# A two-helix minibinder against a DUF5615 family PIN-like protein

The target was a DUF5615 family PIN-like protein, or possibly one domain of it: MSNDKLKILVDEMDDGMDDKLRKIGYDAFSVKKLRSEGKKLHTDYSIINYARENSMILVTRDTENGMACKENNLPYILLDNDEIFKIVVEKLKQF

The 64-residue minibinder started as: NMSRIEKLRQLIKRAEEVDEELERLIEEAKGDIEKAIKYIFALDEVNRMIRELKRQLREEEQQQ

Predicted structure:
Amino acid sequence: MSNDKLKILVDEMDDGMDDKLRKIGYDAFSVKKLRSEGKKLHTDYSIINYARENSMILVTRDTENGMACKENNLPYILLDNDEIFKIVVEKLKQF
Amino acid sequence: NMSRIEKLRQLIKRAEEVDEELERLIEEAKGDIEKAIKYIFALDEVNRMIRELKRQLREEEQQQ
């Protein structure tokens, strides 16, 4: 029962965030790194299937990938660049 | 220009304070994965800002 740790898969455009997430304690992976290790993750469907088979949450900025996850009942986090920017700006204004 | 260097140093200090605040928020949000991840990505943006501001400061100091 040691398998209840959430697994996170970051999309190719966010390669490097898997390292940061891992340092914070998440079990995190990158599509780009998995592909360089030989995994055949060249299409949205292959990425979604890999995430489903490995019980991962996909983190992406691509609305098409988010829609595909929704249609396939895969847990996902769709990041909005404006939302991330707004968080930063609001924190800068508070100080 | 002394004024520009002072502004860069103040912005760096400010961004470093935001970095510390985001680190606290990430720790507090570990039970809410979507919130934690959004803060982690915001932290990455702040770190990029700090690196760029420090690059500009080095350039400004070298032009004196």

The site was largely hydrophobic, with charges around its edge. Binder helix 1 lay against the target's C-terminal Lys91, Leu92 and Phe95. Helix 2 ran across the target's strand residues Ile8, Val59 and Ile77, flanked by one target helix carrying Met17 and Lys20 and another carrying Glu83, Ile84 and Val88.

All structures and binding effects here, however believable, were computed rather than measured. Each round tested a mutation on the current lead, initially the starting design.

## The hydrophobic face and its border

Round 1 changed binder Ile33 to Leu, where helix 2 rested on target Leu6, Ile8 and Tyr26. Predicted affinity was lower. Leucine traded Leu6 for target Ile77 and neighboring contacts shifted, suggesting that shape mattered here as well as hydrophobicity.

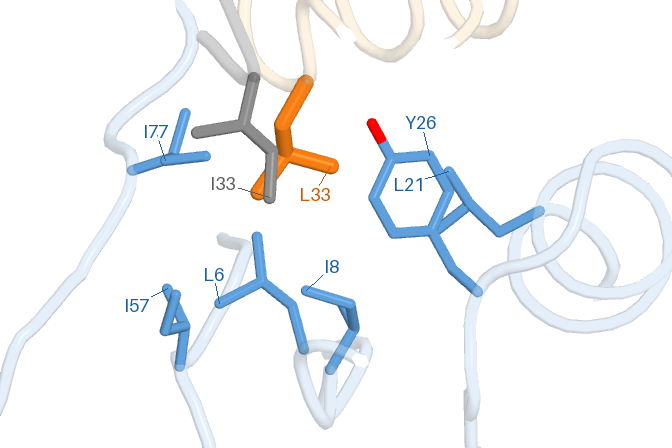
Ile33 to Leu, with the old side chain gray, the new one orange, and target residues including Leu6, Ile8, Tyr26 and Ile77 blue. Only one of the repeated predictions is pictured each time, with dashes for its possible hydrogen bonds; the description keeps to bonds found in a majority of the models.

Round 2 took binder Val18 to Glu. The valine sat among target Lys91, Leu92 and Phe95. Computed binding went down sharply, and the complex could not be modelled reliably. Burying a carboxylate there probably cost more than the nearby lysine could repay.

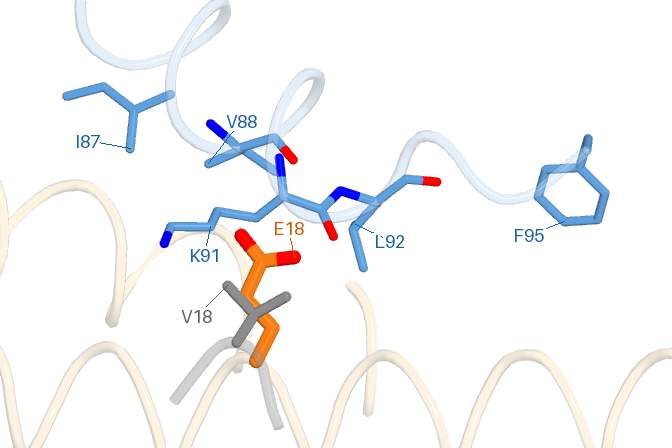
Val18 to Glu, beside target Lys91, Leu92 and Phe95.

Next came binder Asp44 to Phe, replacing a residue that touched target Met17 and formed a salt bridge with Lys20. This was predicted to be neutral. The ring lay along target Gly16, Met17 and Lys20, perhaps making up for the lost charge pair.

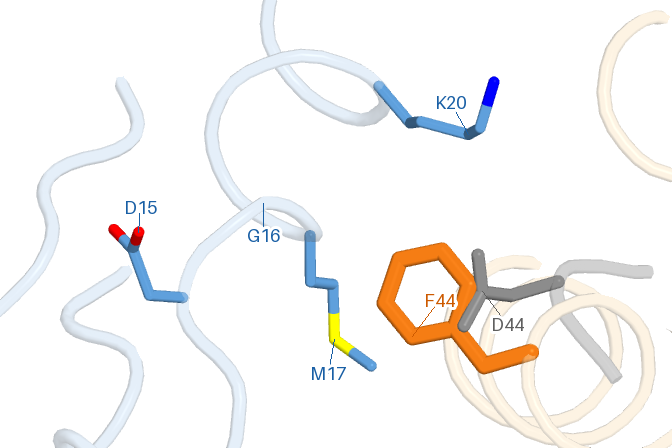
Asp44 to Phe, with target Gly16, Met17 and Lys20.

In round 4, binder Ile40 to Tyr altered a contact with target Leu21, Ile24 and Tyr26. Predicted binding was greatly reduced. No dependable bound structure emerged; a bulky ring with a polar tip may not have fitted.

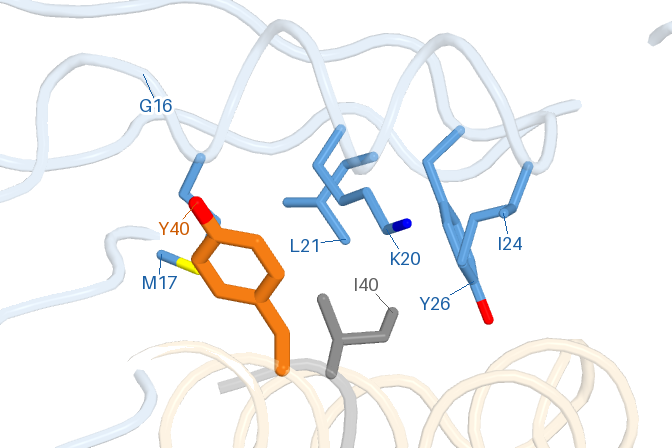
Ile40 to Tyr, near target Leu21, Ile24 and Tyr26.

Round 5 changed binder Val46 to Phe, directly against target Val88. It was computed to be strongly unfavorable. The binder's placement became uncertain, plausibly because the ring needed more room than the facing helices allowed.

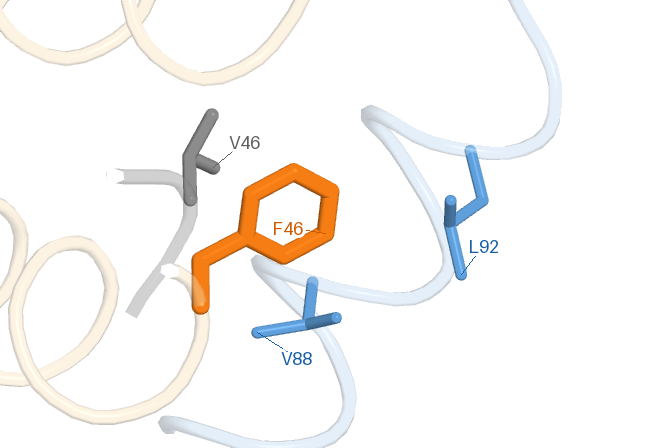
Val46 to Phe, opposite target Val88 and Leu92.

## The charged rim at target Lys91 and Glu83

Round 6 shortened binder Glu21 to Asp. The glutamate had only grazed target Lys91 and Phe95. Predicted binding was essentially unchanged. Aspartate formed a salt bridge with Lys91, but exposed charge pairs often add little because water competes for them.

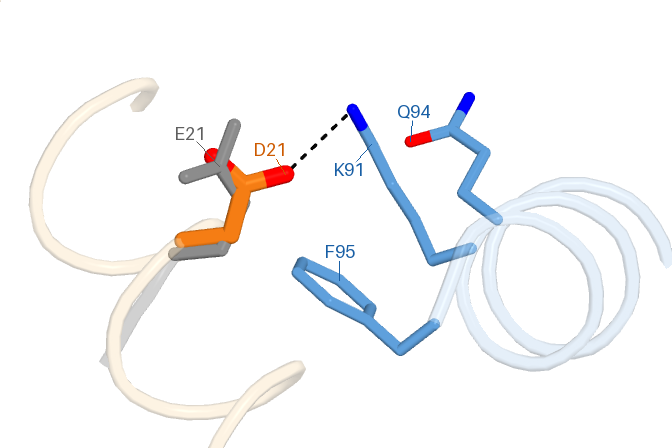
Glu21 to Asp, with target Lys91, Gln94 and Phe95.

Binder Lys38 to Phe followed, at a lysine that lay against target Glu83 and Ile84 and paired with the glutamate's charge. Predicted affinity was far lower, with no trustworthy model of the complex. Lysine probably suited this spot by offering both a hydrocarbon stem and a positive tip.

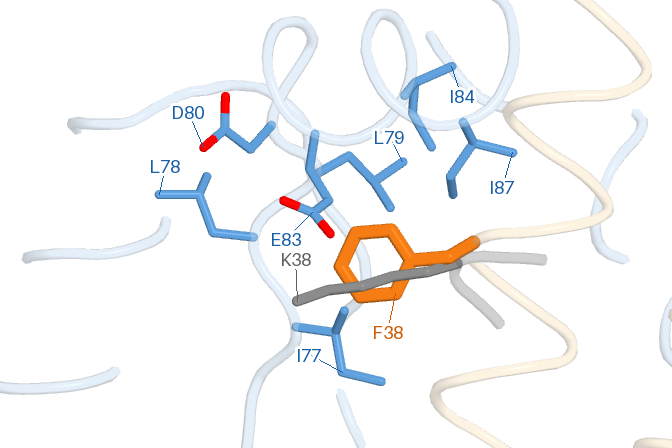
Lys38 to Phe, near target Glu83, Ile84 and Ile87.

Round 8 took binder Glu21 to Thr, again at the fringe of target Lys91 and Phe95. The mutation was predicted to be highly deleterious, and the binding mode was left unresolved. Such light contacts did not explain this, though threonine lacks the charge that glutamate and aspartate share.

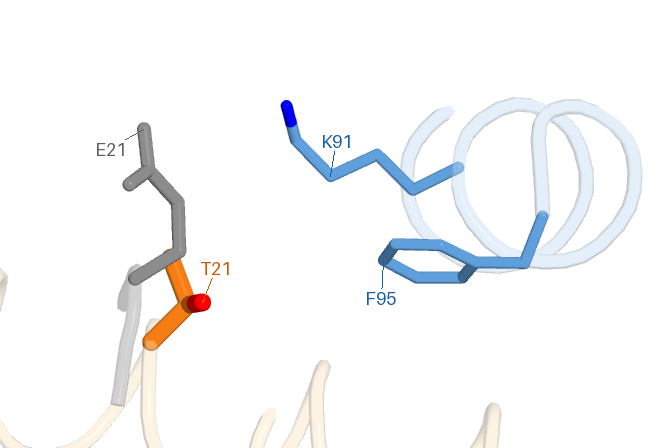
Glu21 to Thr, beside target Lys91 and Phe95.

## Nonpolar contacts along the target's C-terminal helix

Round 9 tried binder Val46 to Thr at the contact with target Val88. Computed binding stayed about level. Threonine only brushed Val88, and binder Met49 lost target Leu92. Threonine is about as large as valine, so alongside the phenylalanine result, size appeared more important than polarity.

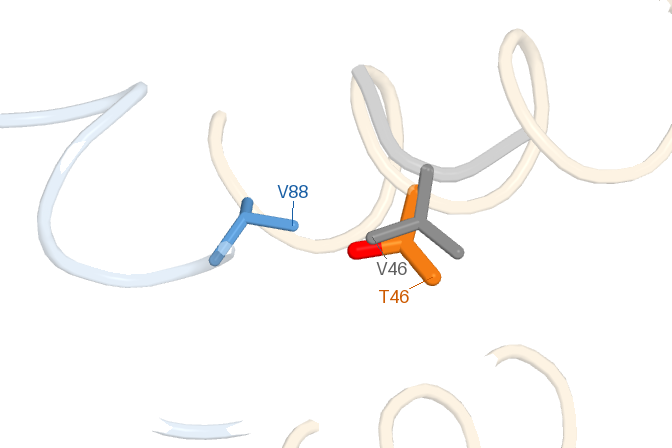
Val46 to Thr, facing target Val88.

Round 10 enlarged binder Ala15 to Val, just within reach of target Leu92. The prediction was neutral. Valine made equally slight contact, while binder Met49 lost Leu92, so the added carbons seemed to find nothing useful to fill.

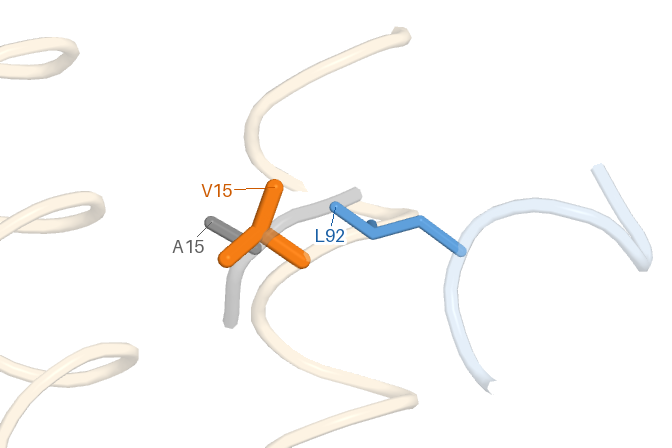
Ala15 to Val, near target Leu92.

Then came binder Phe41 to Leu. The ring had spanned target Asp14, Met17, Val59, Arg61, Leu79 and Ile84. Predicted affinity was about the same. Leucine kept Met17, Leu79 and Ile84, while binder Lys30 gained target Ile24 and Tyr26. Despite its reach, the ring appeared dispensable.

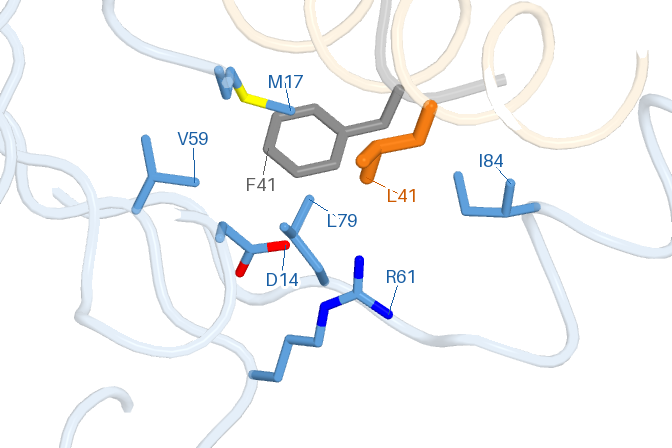
Phe41 to Leu, among target Met17, Arg61, Leu79 and Ile84.

## Helix 1 and the start of helix 2

Round 12 switched binder Arg14 to Glu. Arginine had leaned on target Phe95 and hydrogen-bonded to the backbone of Lys91. Computed binding went down. Glutamate only skimmed target Leu92 and Phe95, and a new salt bridge between binder Glu45 and target Arg61 apparently could not replace a long hydrogen-bond donor.

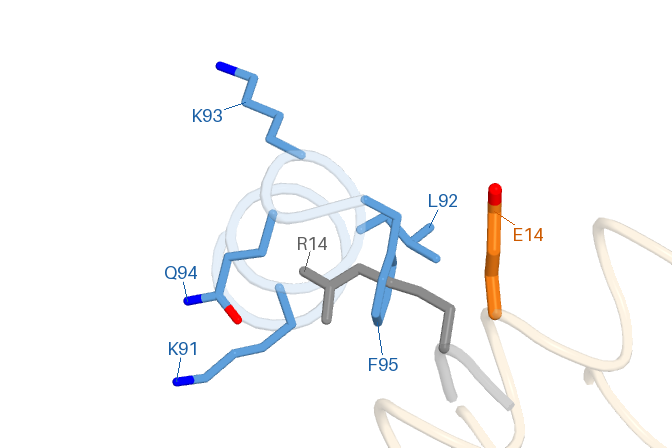
Arg14 to Glu, with target Lys91, Leu92 and Phe95.

In round 13, binder Glu34 to Trp changed a side chain resting on target Ile77. This was computed to be unfavorable. Tryptophan still met Ile77, and binder Ile37 gained target Leu79, so the contacts left the result unexplained.

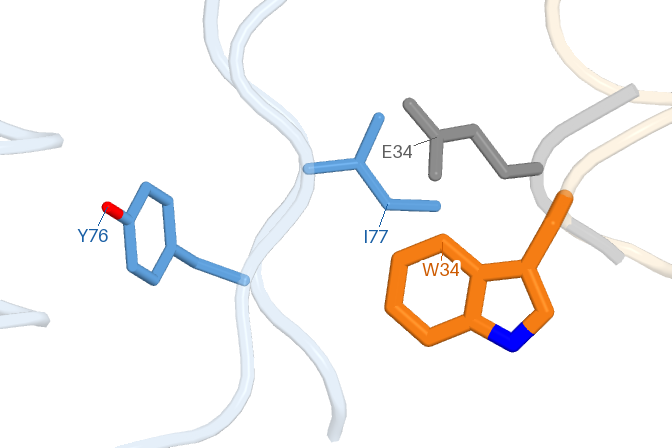
Glu34 to Trp, beside target Tyr76 and Ile77.

Round 14, still on the starting design, changed binder Leu11 to Phe, at a position without consistent target contact. Predicted binding was improved, and this became the current lead. The ring had no persistent target partner either; it may have steadied the binder itself, but the contacts gave no explanation.

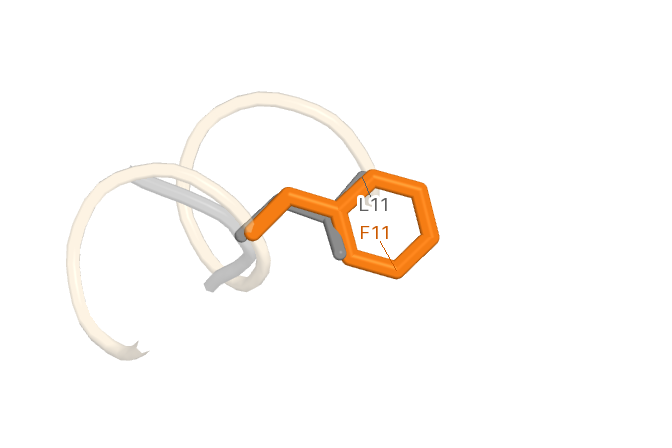
Leu11 to Phe, with no target residue close enough to draw.

With Phe11 in place, round 15 took binder Glu17 to Asn, against target Phe95. Predicted affinity was much higher, and the mutation joined the current lead. Asparagine kept the contact, and binder Glu21 now also settled against Phe95. One possible reason was the removal of a negative charge near the target chain's terminal carboxylate.

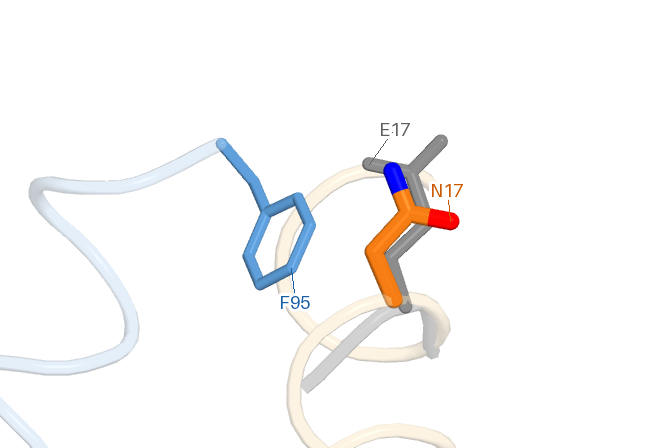
Glu17 to Asn, next to target Phe95.

Round 16 changed binder Arg14 to His. In the current lead, arginine touched target Phe95 and hydrogen-bonded to the backbones of Leu92 and Phe95. The mutation was predicted to be strongly deleterious. Histidine held Phe95 but lost the Leu92 bond, and binder Phe11 lost a contact it had by then made with Leu92. Both replacements at position 14 pointed to a need for arginine's reach and positive charge.

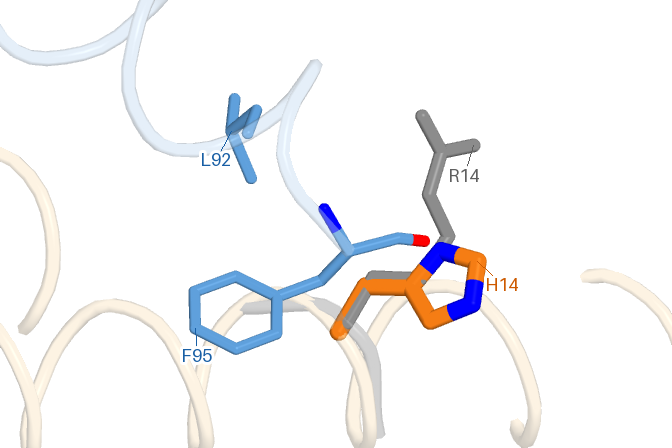
Arg14 to His, with target Leu92 and Phe95.

## The middle of helix 2 and the approach to the loop

Round 17 trimmed binder Phe41 to Ala, where the ring now touched target Asp14, Met17, Val59, Arg61 and Leu79. Computed binding went up, and Ala41 was carried forward. Alanine met target Ile84, binder Lys30 gained target Ile24 and Tyr26, and binder Ile33 reached target Ile77. Leucine had brought those same gains without benefit, though on an earlier lead, so relief of crowding by a much smaller residue seemed the likelier reason.

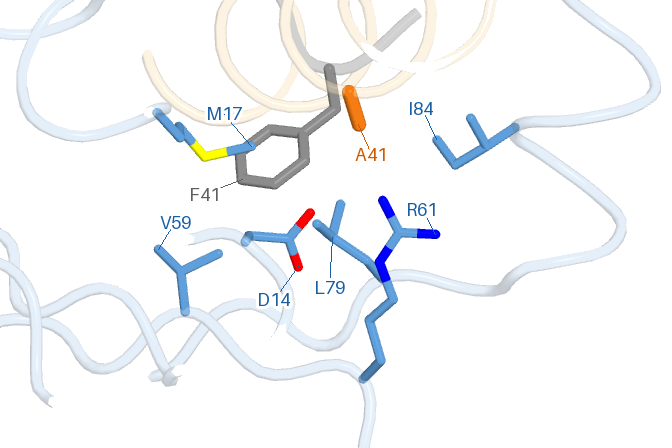
Phe41 to Ala, among target Met17, Val59, Arg61, Leu79 and Ile84.

Round 18 took binder Leu22 to Gln, at a helix 1 position in faint contact with target Ile87. Predicted binding was reduced. Glutamine hydrogen-bonded to target Lys20, across the site, and binder Ile33 lost target Ile77. The leucine may have helped hold the binder's helices in position.

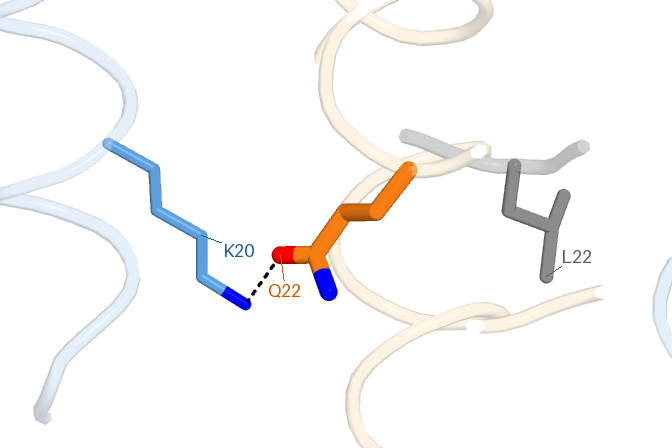
Leu22 to Gln near target Lys20, with the old binder laid onto the new pose.

Round 19 changed binder Lys30 to Asp, a loop position that touched target Ile24 and made a backbone hydrogen bond to Tyr26. Predicted affinity hardly moved. Aspartate kept neither interaction, and binder Ile33 lost target Ile77, suggesting that these contacts contributed little.

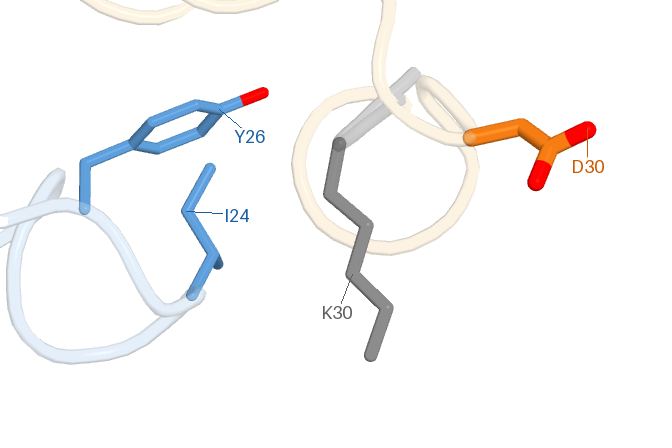
Lys30 to Asp, beside target Ile24 and Tyr26.

## The whole interface

The best design combined Leu11 to Phe, Glu17 to Asn and Phe41 to Ala, with a confidently modelled interface and predicted binding far above the start: NMSRIEKLRQFIKRAENVDEELERLIEEAKGDIEKAIKYIAALDEVNRMIRELKRQLREEEQQQ

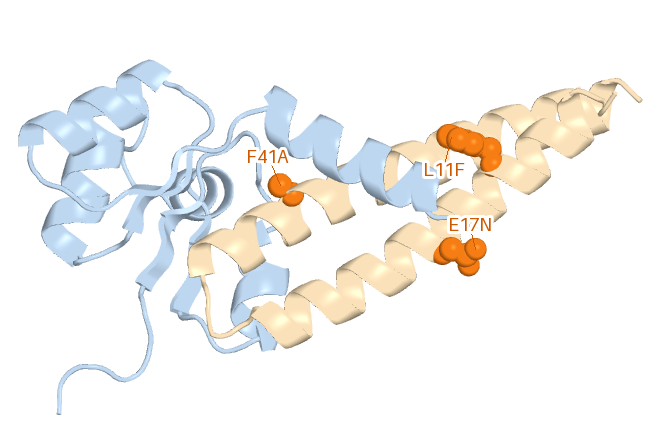
The final complex, with the target pale blue, the binder pale orange, and side chains that differ from the start as orange spheres.

So what did this target want? On binder helix 1, the predictions favored a small hydrophobic Val18 and a long, hydrogen-bonding Arg14 against the target's C-terminal end. Around them they preferred aromatic Phe11, neutral Asn17, an acidic residue at 21 and nonpolar Leu22.

On binder helix 2, they favored isoleucines at 33 and 40 for the hydrophobic surface, Lys38 opposite target Glu83, a small alanine at 41 and a valine-sized residue at 46. Binder positions 30 and 44 tolerated the replacements tried.

The predictions argued against a negative charge at binder positions 14 and 18, and against the large aromatics tried at 34, 38, 40 and 46. Overall, they favored side chains that matched the available space and local charge, even when these touched less of the target.